# Editing an antibody against a bacterial glutaredoxin

Our target is a bacterial glutaredoxin, a small redox protein, and our binder is an antibody Fv.

Target sequence: MANIILYSADFCGDCRTLRAWMDREGIPYEHRDIRKHPEYAAELEEKTGKQGVPYLIIDGEWKRGYEPGRAFTETFARSLFGL

Starting binder: VH: QVQLVQSGAEVKKPGSSVKVSCKASGGSIDDSVVGWVRQAPGQGLEWVGSVIPEDGTTNYARKFQGRVTITADKSSNIAYMELTSLRFEDTAVYYCARSNGSFFYVYEGHILPAFDVWGQGTTVTVSS VL: QSALTQPPSASGSPGQSVTISCTGTYNDIGRRNFVSWYQQHAGKVPKLMIFEVDDRLSGVPDRFSGSKSGNTASLTVSGLQAEDEADYYCSSPADPKGRMVFGGGTKLTVL

The predicted pose of the binder on its target:
């Protein structure tokens, strides 16, 4: 089973949409809320240079979970997971 | 498309208060940060403050602390800015704007947005 | 002056490149990667063009690019076109904590 970590914030629309899709698909993950846990925001910024969410670690690979200025799609979500 | 529509122009006397509304359509304000930015005649943009409608948390520019109240009503999809003790210098166009999901920076517990959707602006004129 | 310093004006001829600077301190632009750039045509509302230094929003022409070096962020407009004539504002988190600030704005004129 893939080891998946998701950096997000509860008020973030793209984060909510991605999480809802992952839950429907039965994809388990560790949730790291960057607003509630400033250390996760710092980790994200150190690793990626930015604080953009949602952001994923899938089997050690860091992947941006959104497309700037574009609405979330299932096609994009599937591409993140190689589906 | 998400749109923000603001209430109409206001003419106010010094010392009074103004409350500007900002109604969202095409999407919920509950999944964003809503902010207010003003622009005095011939001047640049000035951040007033913001609210996170999800839990009501606010963040105000120091200059407006104590005079501004920013709120959101999730059920009606409307955000508000109330500015009290108006001065001549408060004459400006007041914009509501929102940050869509991924356009914010977390800084020691504060949420600092970039605004991707803007209302049409509300002109507030303070005149005796 | 504002926390972020921009030149009050810039100009170029069609087809040229123009760079607009936005200078702050280490404690705003230098250590953070959250500079945003807004375009405002006369009589219109601001439009977000770039956020997080260099992330262009969908629908913004690729002739607009952002960068940062030290305490200075830059917006570069290449292949300058007449419709690029507008005011441009940078924005960044700033100290003391919990603030967003705008630069003073740059009026870009296309000659």
């Amino acid at each position: 089973m893939a080891n998946i970590i998701l950096y997000s914030a509860d008020f973030c629309g793209d984060c909510r949409t991605l999480r809802a899709w992952m839950d429907r698909e039965g994809i388990p993950y560790e949730h790291r809320d960057i607003r509630k846990h400033p250390e996760y925001a710092a980790e994200l910024e150190e690793k990626t240079g930015k604080q953009g969410v949602p952001y994923l670690i899938i089997d050690g690979e860091w992947k941006r979970g959104y497309e700037p200025g574009r609405a979330f799609t299932e096609t994009f979500a599937r591409s993140l997971f190689g589906l | 498309q998400v749109q923000l529509v603001q209430s109409g122009a206001e003419v106010k006397k010094p010392g009074s208060s103004v409350k500007v509304s900002c109604k969202a359509s095409g999407g919920s304000i509950d999944d964003s940060v809503v902010g207010w930015v003003r622009q005095a005649p011939g001047q640049g943009l000035e951040w007033v403050g913001s609210v996170i409608p999800e839990d009501g948390t606010t963040n105000y520019a120091r200059k407006f602390q104590g005079r501004v109240t920013i709120t959101a009503d999730k059920s009606s999809n409307i955000a508000y800015m109330e500015l009290t003790s108006l001065r001549f210098e408060d004459t400006a166009v007041y914009y509501c704007a929102r940050s869509n999901g991924s356009f914010f920076y977390v800084y020691e517990g504060h949420i600092l947005p970039a605004f991707d959707v803007w209302g049409q602006g509300t002109t507030v004129t303070v005149s005796s | 002056q504002s926390a972020l310093t921009q030149p009050p004006s810039a100009s170029g001829s069609p087809g040229q490149s123009v760079t607009i600077s936005c200078t702050g301190t280490y404690n705003d632009i230098g250590r953070r990667n959250f500079v945003s750039w807004y375009q405002q045509h006369a009589g219109k509302v601001p439009k977000l063009m770039i956020f997080e230094v260099d992330d262009r929003l969908s629908g913004v022409p690729d002739r607009f690019s952002g960068s940062k070096s030290g305490n200075t962020a830059s917006l570069t407009v290449s292949g300058l076109q007449a419709e690029d004539e507008a005011d441009y504002y940078c924005s960044s988190p700033a100290d003391p904590k919990g603030r967003m600030v705008f630069g003073g704005g740059t009026k870009l004129t296309v000659l």

The site is mostly loops, around Phe11, Arg35, Lys50 and Pro68, with helices supplying Gly13, Asp14, Arg16 and Glu45, and a strand supplying Arg64. Numbering is sequential along each chain. Binder residues are marked VH or VL, and unmarked residues are the target's.

Every structure and binding outcome here is computed, and none has been tested by experiment. We compare each candidate with the reference, the best design so far, beginning with the starting binder.

## Candidate 1

We begin with VH Ile52Leu and Glu54Tyr in CDR-H2, and VH Ile111Val in CDR-H3. Predicted affinity: an improvement over the reference.

VH Glu54 packs only on Phe11, whereas the tyrosine also reaches Asp10 and Arg16. VH Leu52 and Val111 keep their predecessors' contacts, both on Phe11 and the valine also on Arg35. An aromatic ring plausibly suits this spot better than a carboxylate, though we cannot divide the credit. All three edits enter the reference.

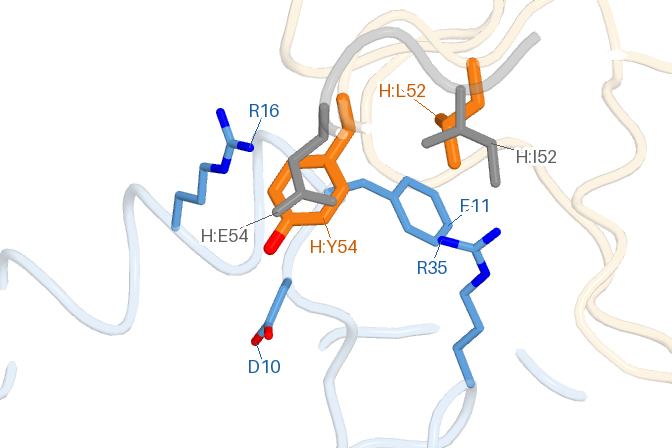
VH Glu54Tyr and Ile52Leu, with old side chains gray, new ones orange, and the target's Asp10, Phe11, Arg16 and Arg35 blue. Each close-up shows one of several predicted models, with close polar atoms joined by dashes; some don't hold up in repeat predictions, and the text doesn't count them.

## Candidate 2

When we model VH Tyr54Lys with VH Phe104Tyr in CDR-H3, the complex is greatly destabilized.

The lysine gives up Phe11 and brings a positive charge near Arg16. VH Phe104 packs on Phe11, Cys12 and Val53, but the tyrosine keeps only Phe11. Charge repulsion and a hydroxyl in nonpolar surroundings could both contribute. We keep the reference.

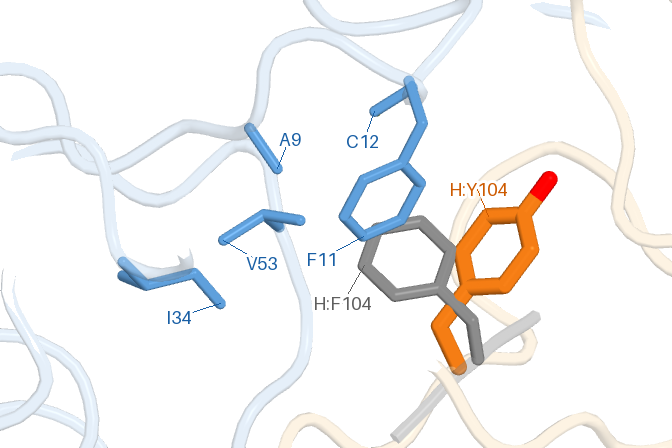
VH Phe104Tyr beside Phe11, Cys12 and Val53.

## Candidate 3

With VH Asp55Asn in CDR-H2, the modeled interface is likely worse than the reference's.

Asparagine has nearly the same shape but no charge, and the salt bridge to Arg35 fades to a glancing contact. VH Thr57 and Gly109 lose their hydrogen bonds to Arg35 too, suggesting that the carboxylate holds this arginine in place for its neighbors. The aspartate stays.

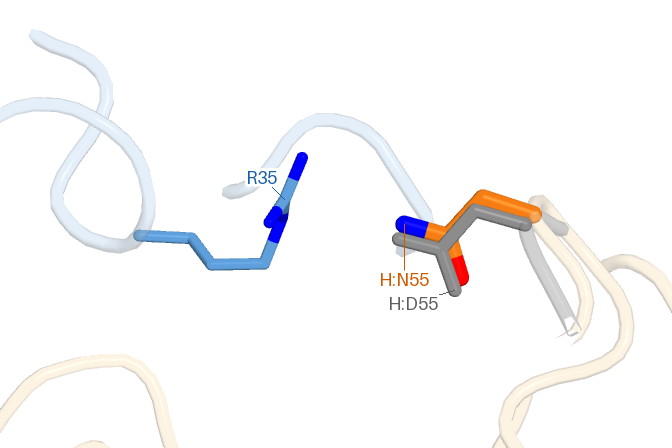
VH Asp55Asn beside Arg35.

## Candidate 4

The VL Leu57Pro edit in CDR-L2 seems to do little or nothing to predicted binding.

The leucine only brushes Pro68 and Gly69, and the proline brushes Gly69, so little appears to be at stake locally. Elsewhere, VH Ser102 loses hydrogen bonds while VL Asn33 gains one to Glu45, perhaps in compensation. The reference stands.

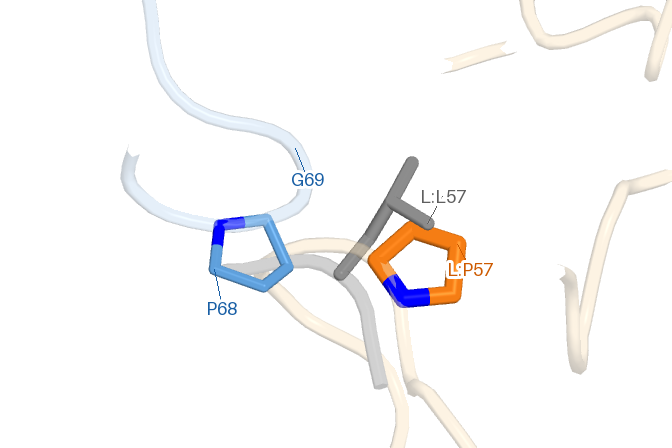
VL Leu57Pro near Pro68 and Gly69.

## Candidate 5

We set VH Thr57Gln in CDR-H2, paired with VL Ile29Val in CDR-L1, against the reference, and predicted binding is superior.

The local contacts don't explain this. Glutamine gives up threonine's hydrogen bond to Arg35, and neither residue at VL 29 steadily touches the target. The benefit may be indirect: VL Arg32 gains a salt bridge with Glu45, and VH Ser102 a backbone hydrogen bond to Asp14. Both edits are carried forward.

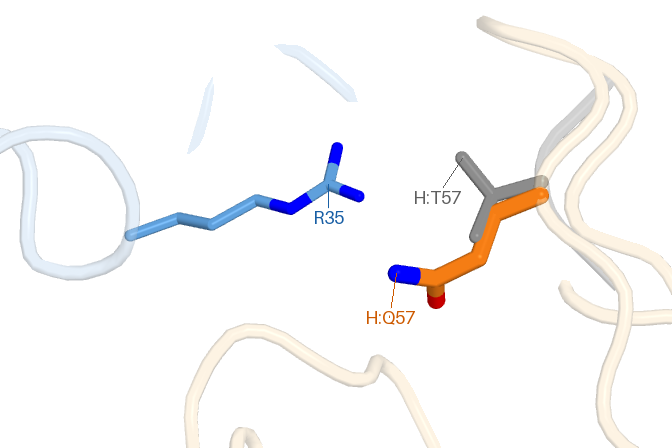
VH Thr57Gln beside Arg35.

## Candidate 6

For VH Ser102Ala in CDR-H3, predicted affinity declines from the reference.

The serine hydrogen-bonds to Asp14 through both side chain and backbone, bonds to the Val53 backbone, and packs on Asp14 and Tyr66. Alanine retains only the Tyr66 packing. Since the edit removes just a hydroxyl, we infer that this group anchors the polar network. We keep the serine.

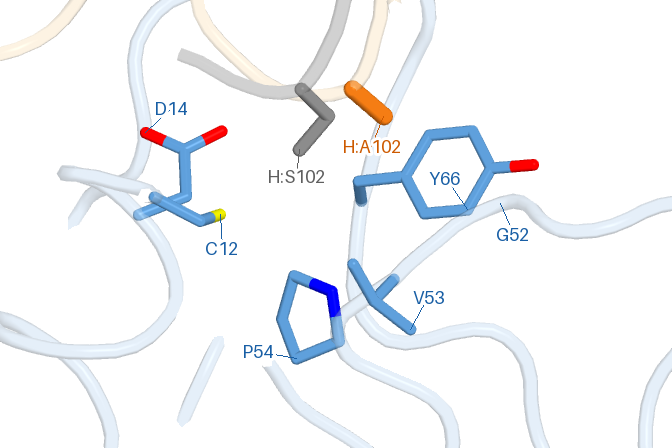
VH Ser102Ala among Asp14, Val53 and Tyr66.

## Candidate 7

Modeling VH Gly101Glu, Phe103Tyr and Val111Ser together in CDR-H3 leaves the complex far less stable.

Where glycine barely meets the target, glutamate packs against Cys12, Gly13 and Asp14, putting two negative charges close together. VH Ser111 loses valine's packing on Arg35, and VH Ser102 loses hydrogen bonds. VH Tyr103 gains a bond to the Gly69 backbone, but crowding and repulsion may outweigh it. None of these edits is kept.

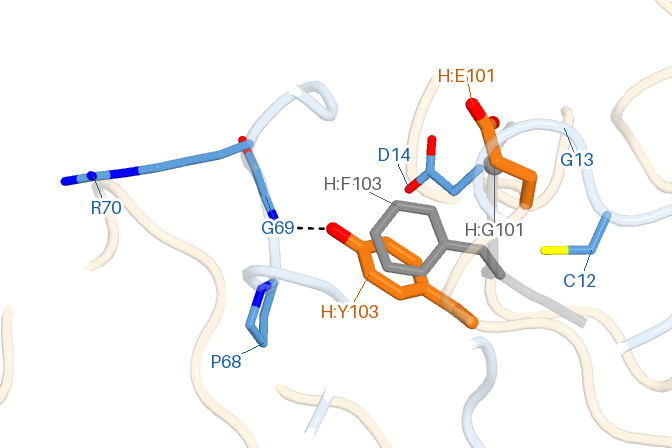
VH Gly101Glu and Phe103Tyr with Cys12, Gly13, Asp14, Pro68 and Gly69.

## Candidate 8

With VH Leu52Trp and, in CDR-L1, VL Phe34Leu, the modeled interface is likely far worse than the reference's.

Both positions keep their partners, Phe11 and Gln51 respectively, so the direct contacts explain little. However, VH Val106 loses its backbone hydrogen bond to Gln51, and VH Val111 leaves Arg35. The changes in bulk may displace CDR-H3. The reference stays.

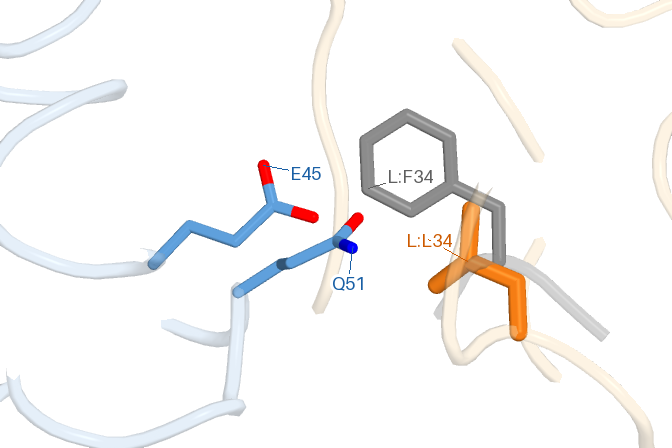
VL Phe34Leu near Glu45 and Gln51.

## Candidate 9

The VH Asp31His edit in CDR-H1 seems to help predicted binding.

Aspartate packs on Gly13, while histidine hydrogen-bonds to Arg16 and packs against it. VH Asp30 loses its salt bridge with Arg16, and VH Gly101 gains a backbone-to-backbone hydrogen bond with Gly13. Histidine offers both a flat ring and a hydrogen-bond acceptor, which may suit the arginine well. This becomes the reference.

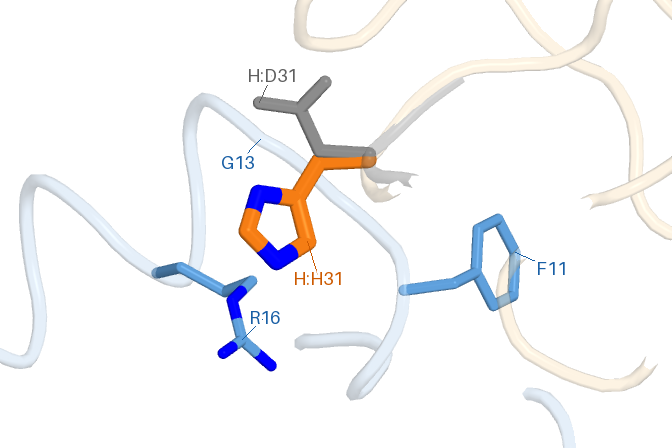
VH Asp31His with Phe11, Gly13 and Arg16.

## Candidate 10

Set against the reference, VH Tyr54Leu with VL Arg32Gln in CDR-L1 is far inferior in predicted binding.

Leucine still packs on Asp10 and Phe11, but the neutral glutamine loses arginine's salt bridge with Glu45 and makes no steady contact. That is the most visible loss, although the missing aromatic ring may matter too. We keep neither edit.

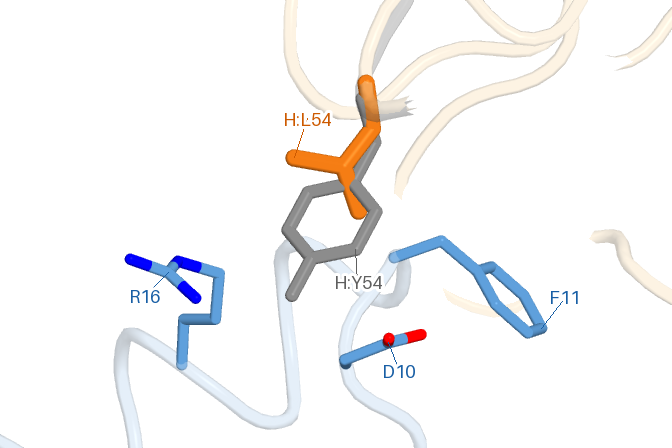
VH Tyr54Leu beside Asp10, Phe11 and Arg16.

## Candidate 11

For VH Phe104Leu alone, predicted affinity falls steeply from the reference.

Like the earlier tyrosine, leucine keeps Phe11 but loses Cys12 and Val53. Backbone hydrogen bonds to Gly13 and Arg35 also disappear. Being hydrophobic is apparently not enough here, and the patch seems to need phenylalanine's size and flat shape. The phenylalanine stays.

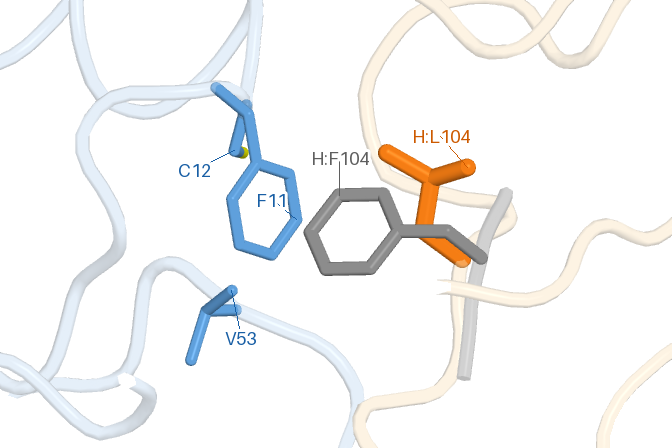
VH Phe104Leu against Phe11, Cys12 and Val53.

## Candidate 12

When we model the reversions VH His31Asp and Leu52Ile together with VH Gln57Glu, the complex is strongly destabilized.

Aspartate returns to Gly13, surrendering histidine's hold on Arg16, while isoleucine still packs on Phe11. The glutamate makes a salt bridge with Arg35, and VH Asp30 regains one with Arg16, so new salt bridges clearly guarantee nothing. Losing the histidine probably contributes, given candidate 9. The reference holds.

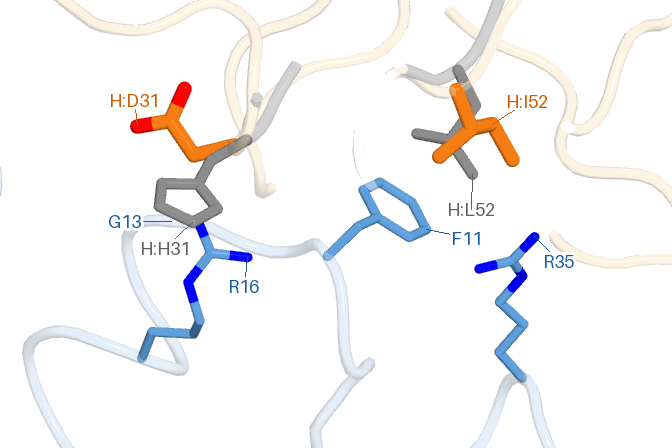
VH His31Asp and Leu52Ile with Phe11, Gly13, Arg16 and Arg35.

## Candidate 13

With VH Ser102His and, in CDR-L2, VL Asp54Tyr, the modeled interface is likely much worse than the reference's.

Histidine still hydrogen-bonds to Asp14 and packs on Tyr66 and Pro68, but lacks serine's backbone bond to Asp14 and its link to Val53. It may be too large for that network. Meanwhile, the tyrosine forfeits aspartate's salt bridge with Lys50 and finds no steady partner. Both edits are dropped.

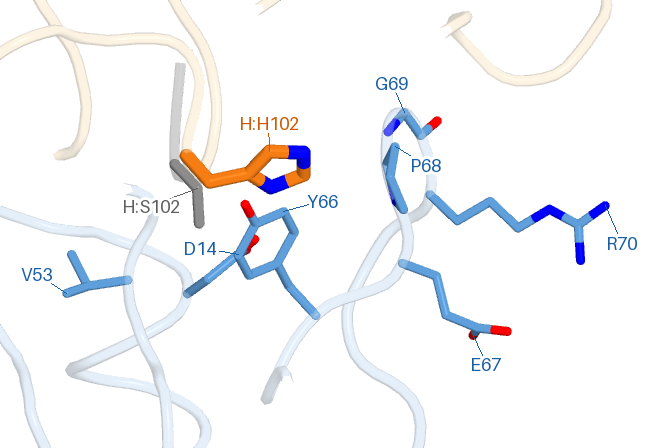
VH Ser102His among Asp14, Val53, Tyr66 and Pro68.

## Candidate 14

Combining VH Gly109Arg in CDR-H3 with VL Arg56Glu in CDR-L2 seems to leave predicted binding about the same.

The new arginine keeps glycine's backbone hydrogen bond to Arg35 and adds bonds to the backbone of Arg35 and Lys36. VL 56 only grazes Pro68 with either charge. The added bonds may merely repay the cost of restraining a flexible side chain. We stay with the reference.

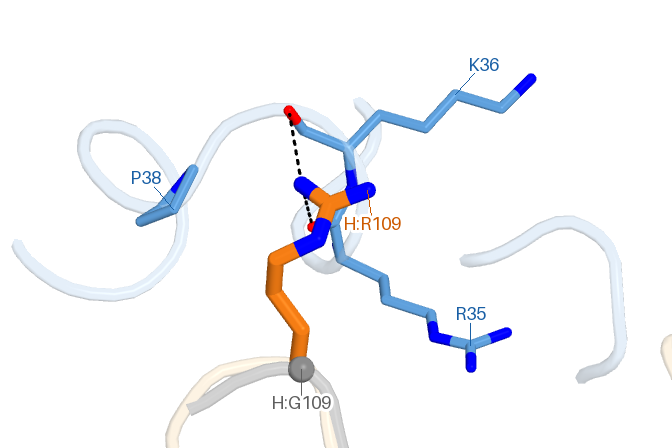
VH Gly109Arg beside Arg35 and Lys36.

## Candidate 15

We compare VH Ser32Pro in CDR-H1, VH Gly109Ser and VL Arg32Tyr with the reference, and predicted binding is far inferior.

Proline packs on Phe11, which serine hardly reaches, and VH Ser109 adds a hydrogen bond to the Arg35 backbone. But VL Tyr32 loses the Glu45 salt bridge, and VH His31 lets go of Arg16, perhaps because the adjacent proline constrains the loop. These losses may dominate. Nothing is carried forward.

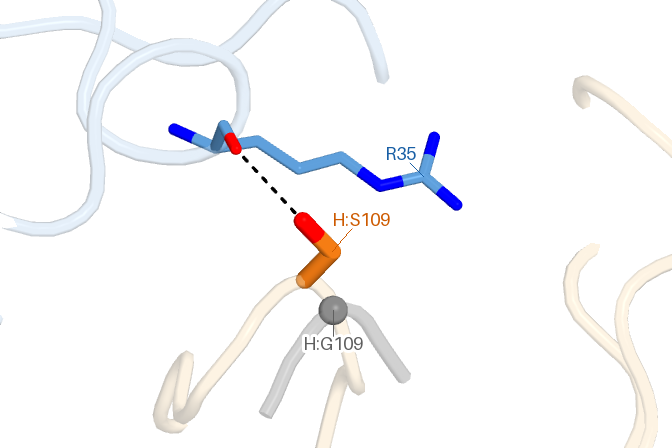
VH Gly109Ser beside Arg35.

## Candidate 16

For VH Tyr54Lys, Gly101Ser and Gly109Pro together, predicted affinity declines sharply from the reference.

The binder shifts position on the target. Lysine loses tyrosine's packing on Asp10 and Phe11, and serine loses glycine's bond with Gly13. Proline, which has no backbone NH, loses the bond to Arg35. With the whole arrangement altered, we cannot single out a cause. The reference remains.

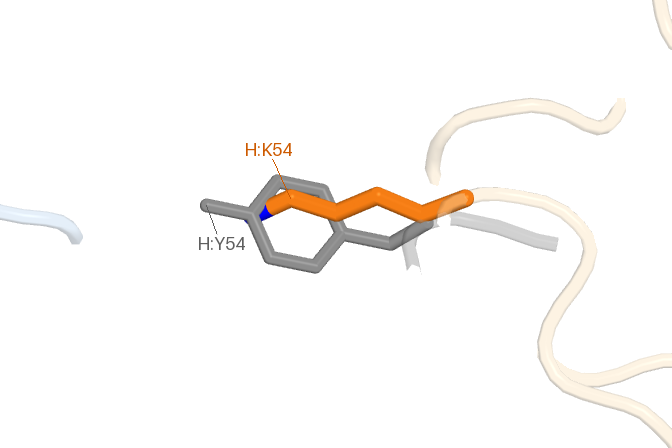
VH Tyr54Lys with the old binder laid onto the new pose, where no target residue is near enough to draw.

## Candidate 17

When we model VH Tyr105Arg in CDR-H3 with VL Phe34Gly and VL Leu57Ser, the complex is heavily destabilized.

Arginine packs on Gly52 and Tyr66, whereas tyrosine only skims Gln51. Glycine removes phenylalanine's packing on Gln51, and serine loses leucine's faint contacts with Pro68 and Gly69. VH Gly101 and Ser102 also lose backbone hydrogen bonds, suggesting that CDR-H3 sits less well. We keep the reference.

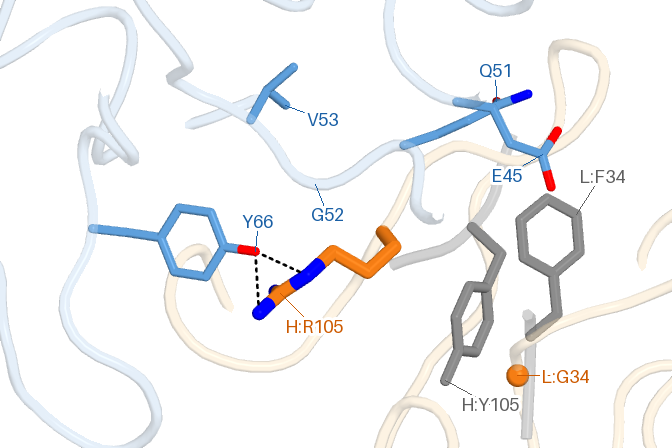
VH Tyr105Arg and VL Phe34Gly with Glu45, Gln51, Gly52 and Tyr66.

## What this target wants

The best design overall is candidate 9, carrying VH Asp31His, Ile52Leu, Glu54Tyr, Thr57Gln and Ile111Val, plus VL Ile29Val. It is predicted to bind far better than the starting binder, and its interface is modeled with confidence.

Final binder: VH: QVQLVQSGAEVKKPGSSVKVSCKASGGSIDHSVVGWVRQAPGQGLEWVGSVLPYDGQTNYARKFQGRVTITADKSSNIAYMELTSLRFEDTAVYYCARSNGSFFYVYEGHVLPAFDVWGQGTTVTVSS VL: QSALTQPPSASGSPGQSVTISCTGTYNDVGRRNFVSWYQQHAGKVPKLMIFEVDDRLSGVPDRFSGSKSGNTASLTVSGLQAEDEADYYCSSPADPKGRMVFGGGTKLTVL

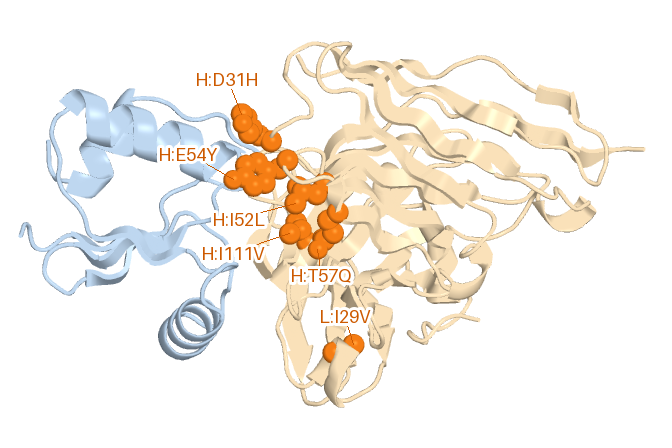
The final complex, with the target pale blue, the binder pale orange, and side chains that differ from the start as orange spheres.

Single edits give us the firmest lessons. The predictions favor phenylalanine at VH 104 against Phe11, Cys12 and Val53, and a small hydroxyl side chain at VH 102 for Asp14 and the Val53 backbone. They also favor a carboxylate at VH 55 for Arg35, and histidine at VH 31 for Arg16.

Less directly, they favor surrounding Phe11 with VH Leu52, Tyr54 and Val111, keeping glycine at VH 101 beside Gly13, and packing VL Phe34 on Gln51. Complementary charges complete the modeled interface: VL Arg32 meets Glu45, VL Asp54 meets Lys50, and VL Asp55, never varied here, meets Lys50 and Arg64. VL 56 and 57 appear more tolerant.

The predictions argue against placing like charges beside Asp14 or Arg16, removing the charged partners of Arg35, Glu45 or Lys50, and adding contacts at the expense of the CDR-H3 network around Gly13, Asp14 and Val53.